Designing a minibinder against a prefoldin subunit from Anaeramoeba flamelloides

The chemical problem at this site is to serve several kinds of surface with one small fold. The target, a prefoldin subunit from Anaeramoeba flamelloides, presents a β-hairpin with backbone hydrogen-bonding groups and greasy side chains, beside helices that mix nonpolar and charged residues. The direction of each binding change comes from computation, as do the structures, and none of it has been checked by measurement.

Target sequence: MNTDFEKELRQLTIFQNEIKKLQTGQIDIVTKLNESKFVLQELKLLPKTAKVYQLVGPTLLEVTLNEAKENVENRLDLLGKKKKKNSRNNQGNTTKT

Starting binder, 64 residues: SPSIAAFRAIGATEEDIERFVAAYAEIARDRGEPDVPERARQVREQLRELVASGELAIVPVINN

Structure prediction before any mutation:
């Protein structure tokens, strides 16, 4: 038979899991952002003899260096917007800078 | 959420290939793509060919 204490403990667990999900989501976004920055930096330093590929489904297709840079830059913009949105959610309402 | 930064072919080992393929497979499963085992085999063989070519090559892959 469930008690009021047991019901409150389950609610606390649900709330704690929600906080953990938000924190994990922020870490995930920041990790992907840093990885993408590193990839872009590497693309900028590649010698002209280097080949760049894009994975389309299971197929590696050679792409131009410029196309690869554009794809990563677009990814960075998307992740930057997600980072801002997720920071507001984790802090509640926004704190403007 | 799975993430792949890049695969660098020159100097890559079989372990590097399998790490990339495993991450690809996880992403493909997460997206609901069909025939993930066969797709993973196709990616693996293409990476092996790229490594064997000896050329400086990179696969920048950004997921989810």
């Amino acid at each position: 038979m469930n008690t009021d204490f047991e019901k409150e403990l389950r609610q606390l667990t649900i709330f704690q899991n929600e906080i953990k999900k938000l924190q994990t989501g922020q870490i995930d976004i920041v990790t992907k952002l840093n990885e993408s920055k590193f990839v872009l930096q590497e693309l900028k330093l590649l010698p002209k003899t280097a080949k760049v590929y894009q994975l389309v489904g299971p197929t590696l297709l050679e792409v131009t260096l410029n196309e690869a840079k554009e794809n990563v830059e677009n990814r960075l913009d998307l992740l930057g917007k997600k980072k801002k949105k997720n920071s507001r959610n984790n802090q509640g309402n926004t704190t403007k800078t | 959420s799975p993430s792949i930064a890049a695969f660098r072919a020159i100097g890559a080992t079989e372990e590097d290939i399998e790490r990339f393929v495993a991450a690809y497979a996880e992403i493909a499963r997460d997206r609901g793509e069909p025939d993930v085992p066969e797709r993973a085999r196709q990616v693996r063989e293409q990476l092996r060919e790229l490594v064997a070519s000896g050329e400086l090559a990179i696969v920048p892959v950004i997921n989810n």

At the start, the binder's second strand pairs with the target backbone at K51 and Y53. Its helices cover target L55 and P58, and its termini reach the target's helices. Edits always refer to the binder, and each variant is compared with the parent sequence, meaning the best design so far.

1. The R39Q/L56D variant is predicted to bring no gain and no loss. Binder position 39, in the second helix, touches target P58 with either side chain. In the binder's loop, D56 gives up leucine's contact with target P47 but keeps the backbone hydrogen bond to target K51, which may matter more. The parent sequence stays.

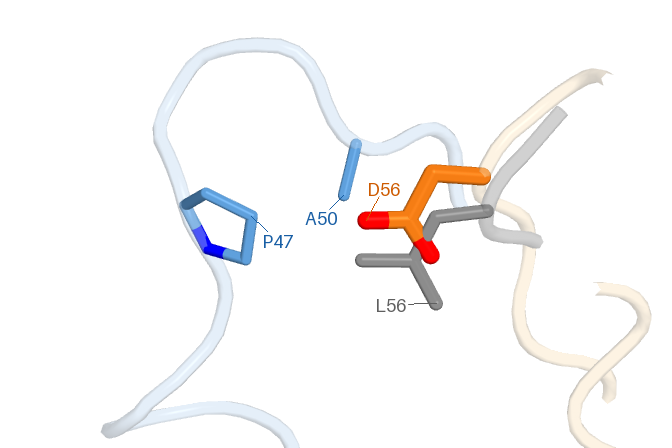
L56D near target P47 and A50, with the old side chain gray, the new one orange and target residues blue. Here and below, any dashes link polar atoms that lie close in one sampled model; some don't hold up in repeat predictions, and the text doesn't count them.

2. When it comes to A6L with P60I, predicted binding gets much better. In the binder's first strand, A6 only grazes target V39, whereas leucine rests against target V39 and E42. In the second strand, I60 trades proline's contact with target V52 for Q54 and forms backbone hydrogen bonds with target Y53 and L55. Proline lacks an amide hydrogen, so replacing it plausibly lets the strand pairing extend. The edits' shares can't be separated, and both enter the parent sequence.

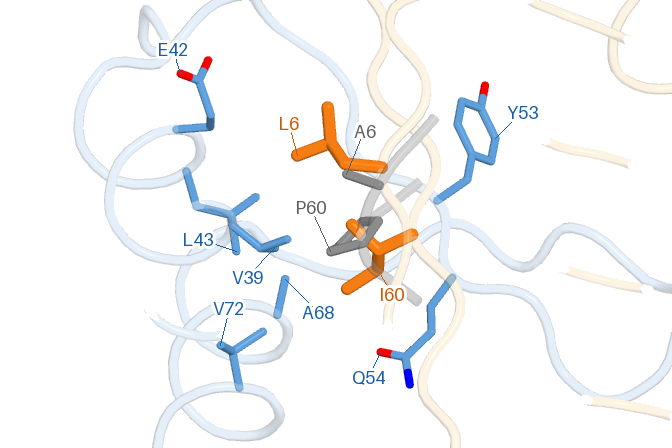
P60I and A6L among target V39, E42, L43, Y53 and Q54.

3. Next to the parent sequence, the E33L/L56K/I62M variant is predicted to bind about equally well. Binder L33 has no lasting target contact, K56 only skims target A50 and K51, and M62 keeps target R75 while losing N71. These side chains seem peripheral, and the edits are not kept.

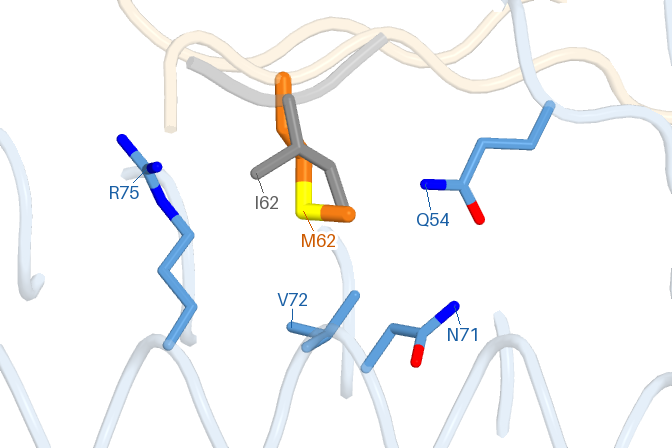
I62M beside target Q54, N71, V72 and R75.

4. Engineered into the current parent sequence, R39Q and L56D preserve modelled binding. As in variant 1, binder Q39 still meets target P58, and D56 loses target P47 while holding its backbone bond to K51. Neither edit is adopted.

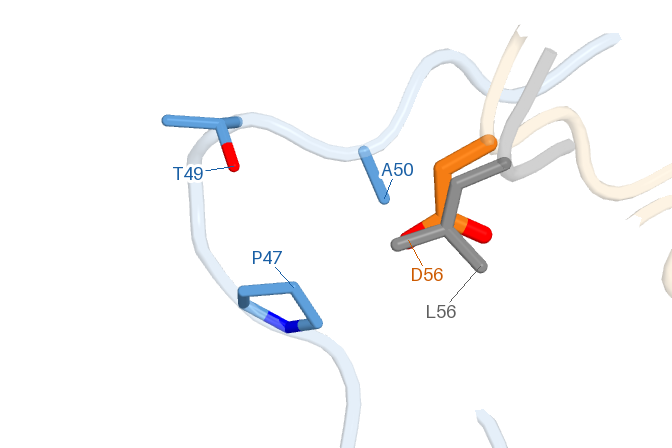
L56D with target P47, T49 and A50.

5. The V43I/L56M variant keeps its predicted affinity. In the binder's second helix, isoleucine covers target L55 and P58 just as valine does, so the extra carbon finds no new partner. Binder M56 retains target A50 and the K51 backbone bond but leaves P47. Nothing carries forward.

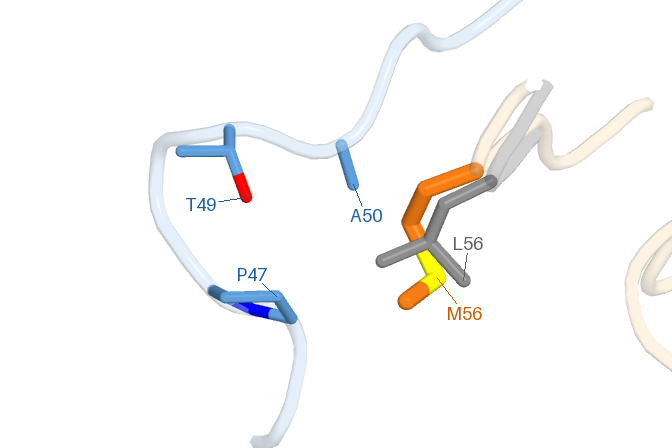
L56M next to target P47, T49 and A50.

6. If S3Q, R39M and E55V are made, binding is expected to be comparable. Binder Q3 loses serine's side-chain hydrogen bonds to target E35 and R75, though its backbone bonds to E35. Binder M39 adds target G57. V55, in the binder's loop, still touches target K51 but forfeits the salt bridge and a hydrogen bond to target Y53. Perhaps water competes for these polar contacts, making them cheap to lose. The parent sequence stands.

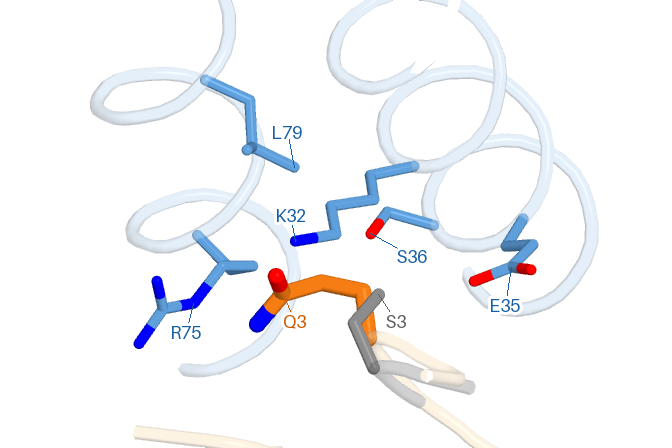
S3Q near target K32, E35, S36 and R75.

7. The R39Q/Q42E/L50M variant comes out level in predicted binding. All these edits sit in the binder's second helix and keep their partners: target P58 for positions 39 and 42, and target Y53 for position 50. Proline's ring is uncharged, which may explain the indifference to charge here. The edits are set aside.

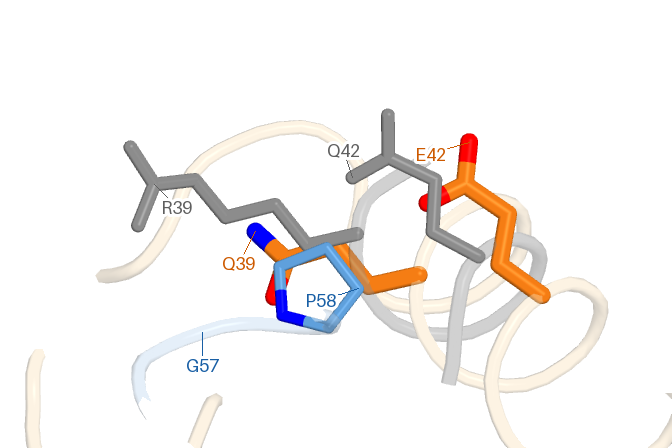
R39Q and Q42E by target G57 and P58.

8. With R39V, V59A and N64Q, computed binding stays about where it was. Binder position 39 still reaches target P58, and position 64 remains at the fringe of target R75. Binder A59 largely loses valine's packing against target Y53 and L60, and the contacts don't show why that costs so little. The parent sequence is unchanged.

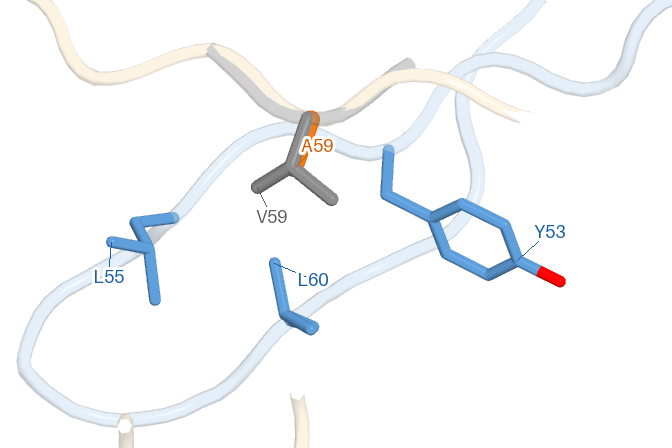
V59A facing target Y53, L55 and L60.

9. Against the parent sequence, the S3A/L56M variant is modelled to bind about as well. Binder A3 has no hydroxyl for target E35 and R75, but still contacts K32 and bonds to E35 through its backbone. Binder M56 again lets go of target P47. The serine hydroxyl looks dispensable, though neither edit is taken up.

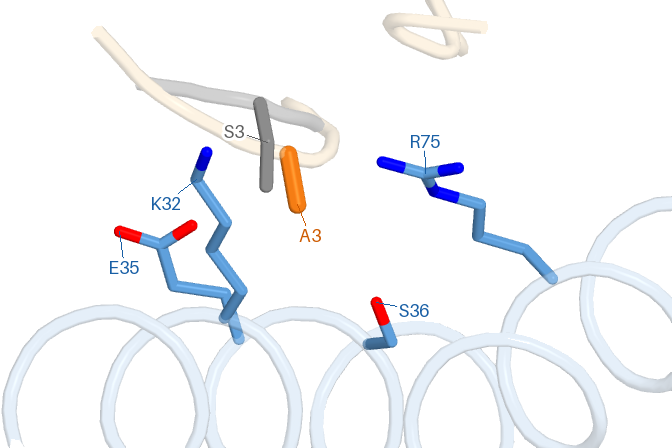
S3A near target K32, E35, S36 and R75.

10. Built into the parent sequence, L56M and N64Q leave predicted binding intact. Binder M56 keeps its backbone bond to target K51, and Q64, at the binder's C-terminus, only brushes target Q54, N71 and R75. With no firm new contact to show, the pair is left out.

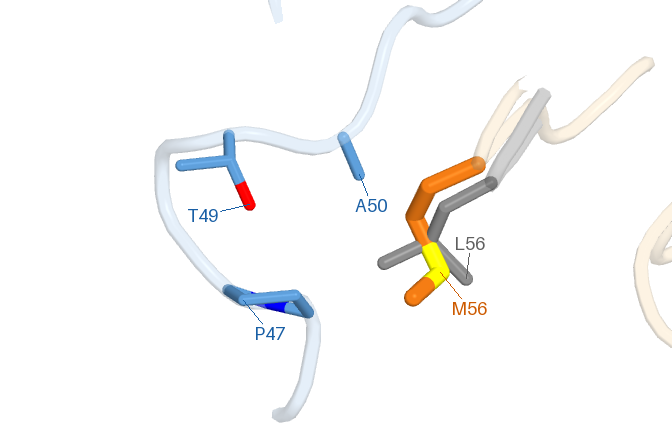
L56M alongside target P47, T49 and A50.

11. The Q46L/I58M variant holds its computed affinity. In the binder's second helix, L46 still touches target L60 but cannot make glutamine's hydrogen bonds to the backbone of target P58 and L60. Binder M58 preserves the strand pairing and reaches beyond target L46 to E42 and L43. A gain could be offsetting a loss, or both could be small. The parent sequence remains.

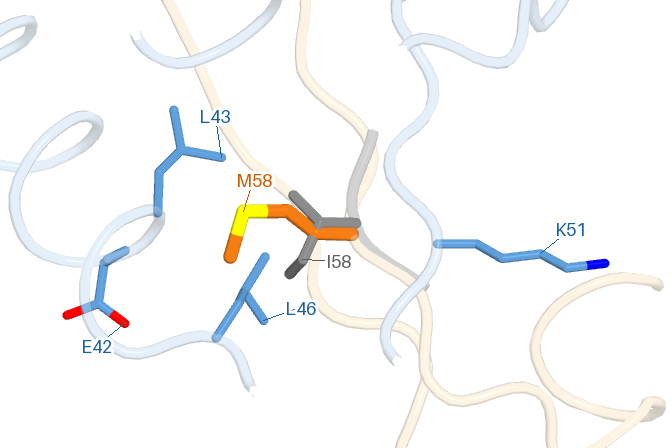
I58M among target E42, L43, L46 and K51.

12. If Q46M and L47M go in, binding is predicted to be similar. Binder M46 also gives up the hydrogen bonds to the target backbone, while its neighbour M47 settles against target L60, which leucine hardly reaches. Nonpolar contact appears to be an acceptable substitute here, but neither edit is retained.

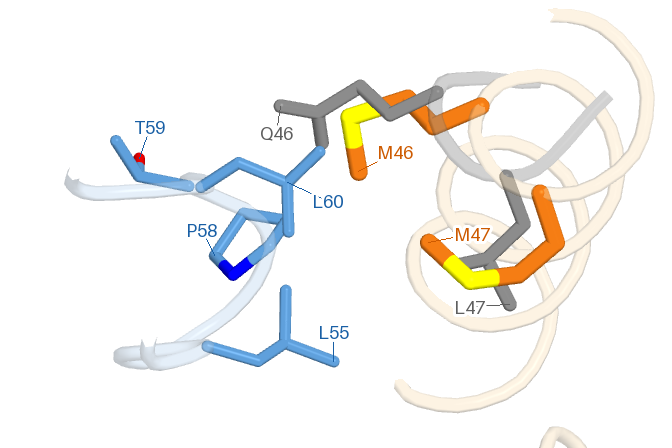
Q46M and L47M near target L55, P58, T59 and L60.

13. The L56Y/A57E/I60R variant is one to drop, with much worse predicted binding. Binder Y56 shifts from target P47 to L46, and E57 adds contact with target K51. Binder R60 keeps the strand pairing, hydrogen-bonds to target Q54 and extends to A68 and V72, while binder I4 loses target S36 and V72. Putting a charge against nonpolar residues may be costly, but the other edits could also be responsible.

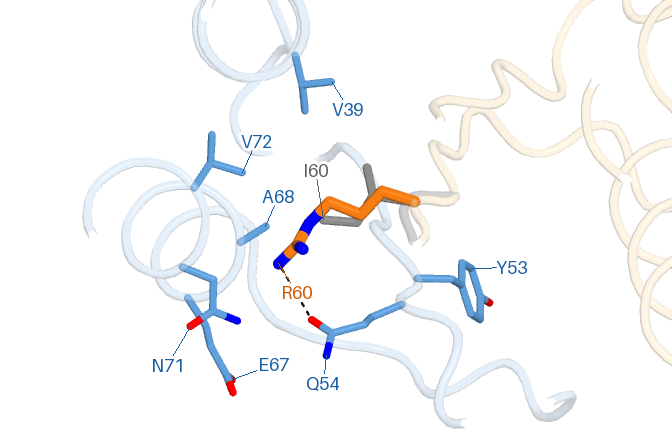
I60R among target Y53, Q54, A68 and V72.

14. As for S3W, I4N and Q46N, modelled binding gets worse. Binder W3 lies against target K32 and R75 without serine's side-chain hydrogen bonds, and the shorter N46 no longer bonds to target L60. In the binder's first strand, N4 gains a hydrogen bond to target S36 but loses isoleucine's packing on V39 and V72. Since other edits at 3 and 46 are tolerated, I4N is the leading suspect, though it is not isolated. The variant is discarded.

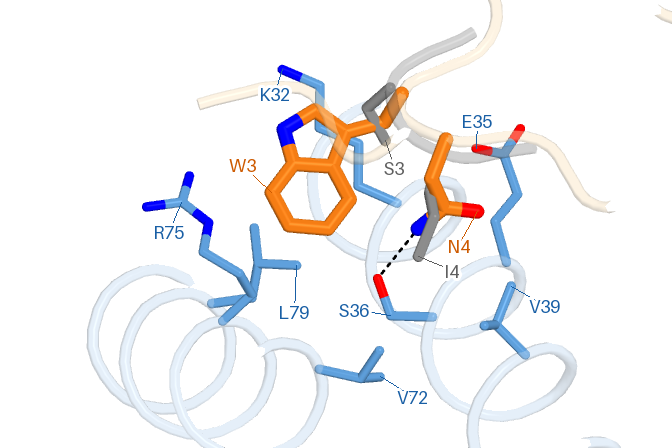
S3W and I4N near target K32, E35, S36, V39, V72 and R75.

15. Compared with the parent sequence, the Y24R/Q42E variant is expected to bind about equally well. In the binder's first helix, R24 keeps target L55 but loses G57, and binder F20 slips off target L55. Binder E42 still meets target P58. Arginine's aliphatic stem may partly stand in for the ring. The edits go no further.

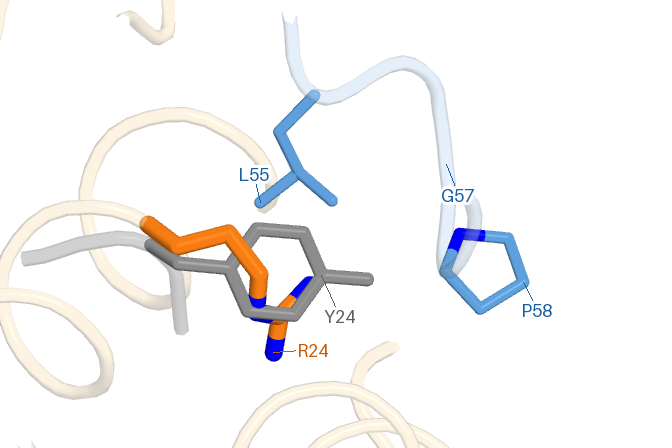
Y24R beside target L55, G57 and P58.

16. Introduced together, V43P, L50R and I62A sharply loosen predicted binding, and no trustworthy bound structure emerges. In the parent sequence, binder V43 covers target L55 and P58, L50 covers target Y53, and I62 meets target N71 and R75. Proline may disrupt the binder's second helix, and arginine may suit the Y53 patch poorly, but the new contacts are unknown. The variant is rejected.

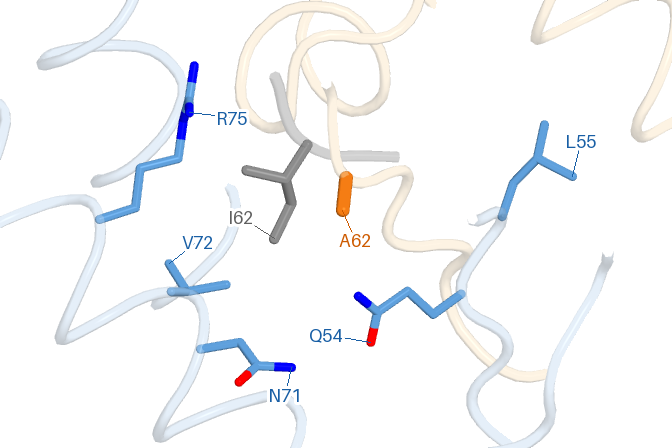
I62A with target Q54, L55, N71, V72 and R75.

17. The Q46D/N64I variant retains its predicted affinity. Binder D46 loses the hydrogen bonds and scarcely reaches target P58 or L60, while I64 stays marginal to target R75. This again suggests that binder Q46 is replaceable. The parent sequence stays.

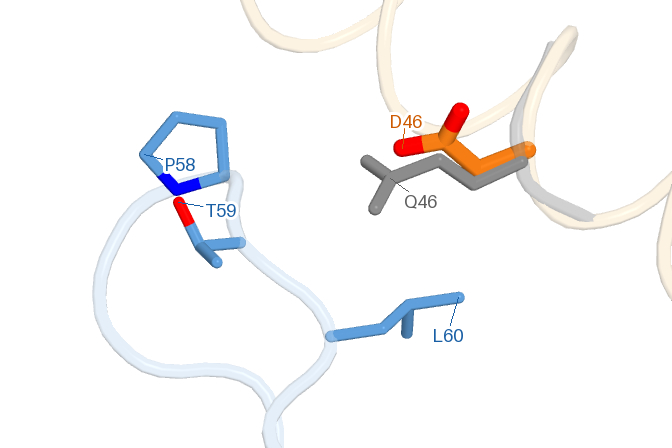
Q46D near target P58, T59 and L60.

18. If Y24F, I62Q and N63D are made, binding is expected to be better. Binder F24 covers target L55 and G57 as tyrosine does, and Q62 has only slight contact with target Q54 and R75 where isoleucine rests on N71 and R75. In the binder's tail, D63 replaces a backbone hydrogen bond to target R75 with salt bridges to K32 and R75. Charge complementarity is the most plausible reason, although no variant tests N63D alone. All three edits join the parent sequence.

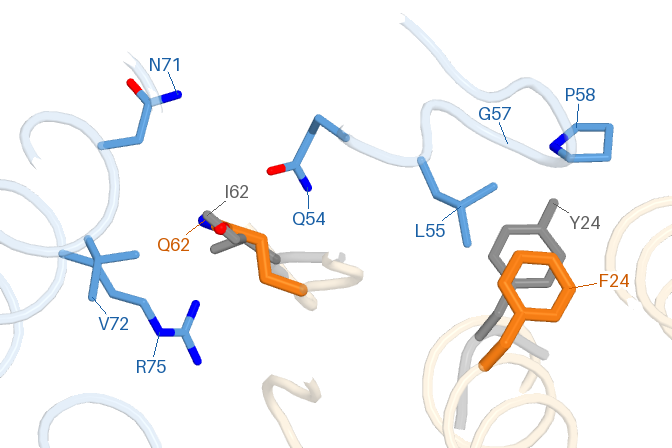
Y24F and I62Q with target Q54, L55, G57, N71 and R75.

19. The I4M/L56Y/I60E variant is predicted to bind worse. Binder M4 swaps target E35 for S36, and Y56 keeps leucine's partners. Binder E60 maintains the strand pairing and hydrogen-bonds to target Q54, but loses target L43, as does binder L6. A charge at 60 may be poorly accommodated, as in variant 13, but both variants also carry L56Y, so the cause remains open. The edits are dropped.

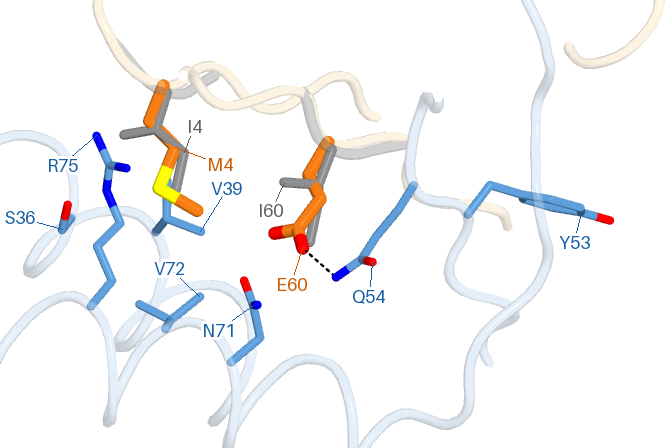
I60E and I4M near target S36, V39, Y53, Q54 and R75.

The best design overall is variant 18, carrying A6L, Y24F, P60I, I62Q and N63D. It is predicted to bind far better than the starting binder, with a confidently modelled interface.

Final sequence: SPSIALFRAIGATEEDIERFVAAFAEIARDRGEPDVPERARQVREQLRELVASGELAIVIVQDN

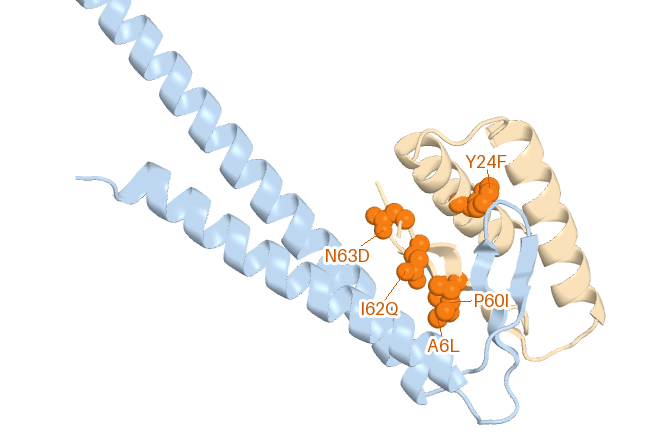
The final complex, with the target pale blue, the binder pale orange and side chains that differ from the start as orange spheres.

The predictions favor a binder that pairs along the target's hairpin, with the backbone of binder residues 56, 58 and 60 bonding to target K51, Y53 and L55. They favor nonpolar side chains on both sides of that strand. Binder I4, L6 and I60 together cover target V39 and L43, while F20, F24, V43 and L50 cover target Y53, L55 and P58. An acidic residue at binder position 63 suits target K32 and R75, and the design keeps salt bridges from binder R8 to target E42 and binder E55 to target K51. Binder positions 3, 39, 42, 46 and 64 accept varied side chains, as does 56 among the nonaromatic residues tried.

The predictions argue against proline at binder positions 43 or 60, a small polar residue at 4, and a charge at 60, with tyrosine at 56 and arginine at 50 also under suspicion. Each of these cautions is an inference from edits made in combination.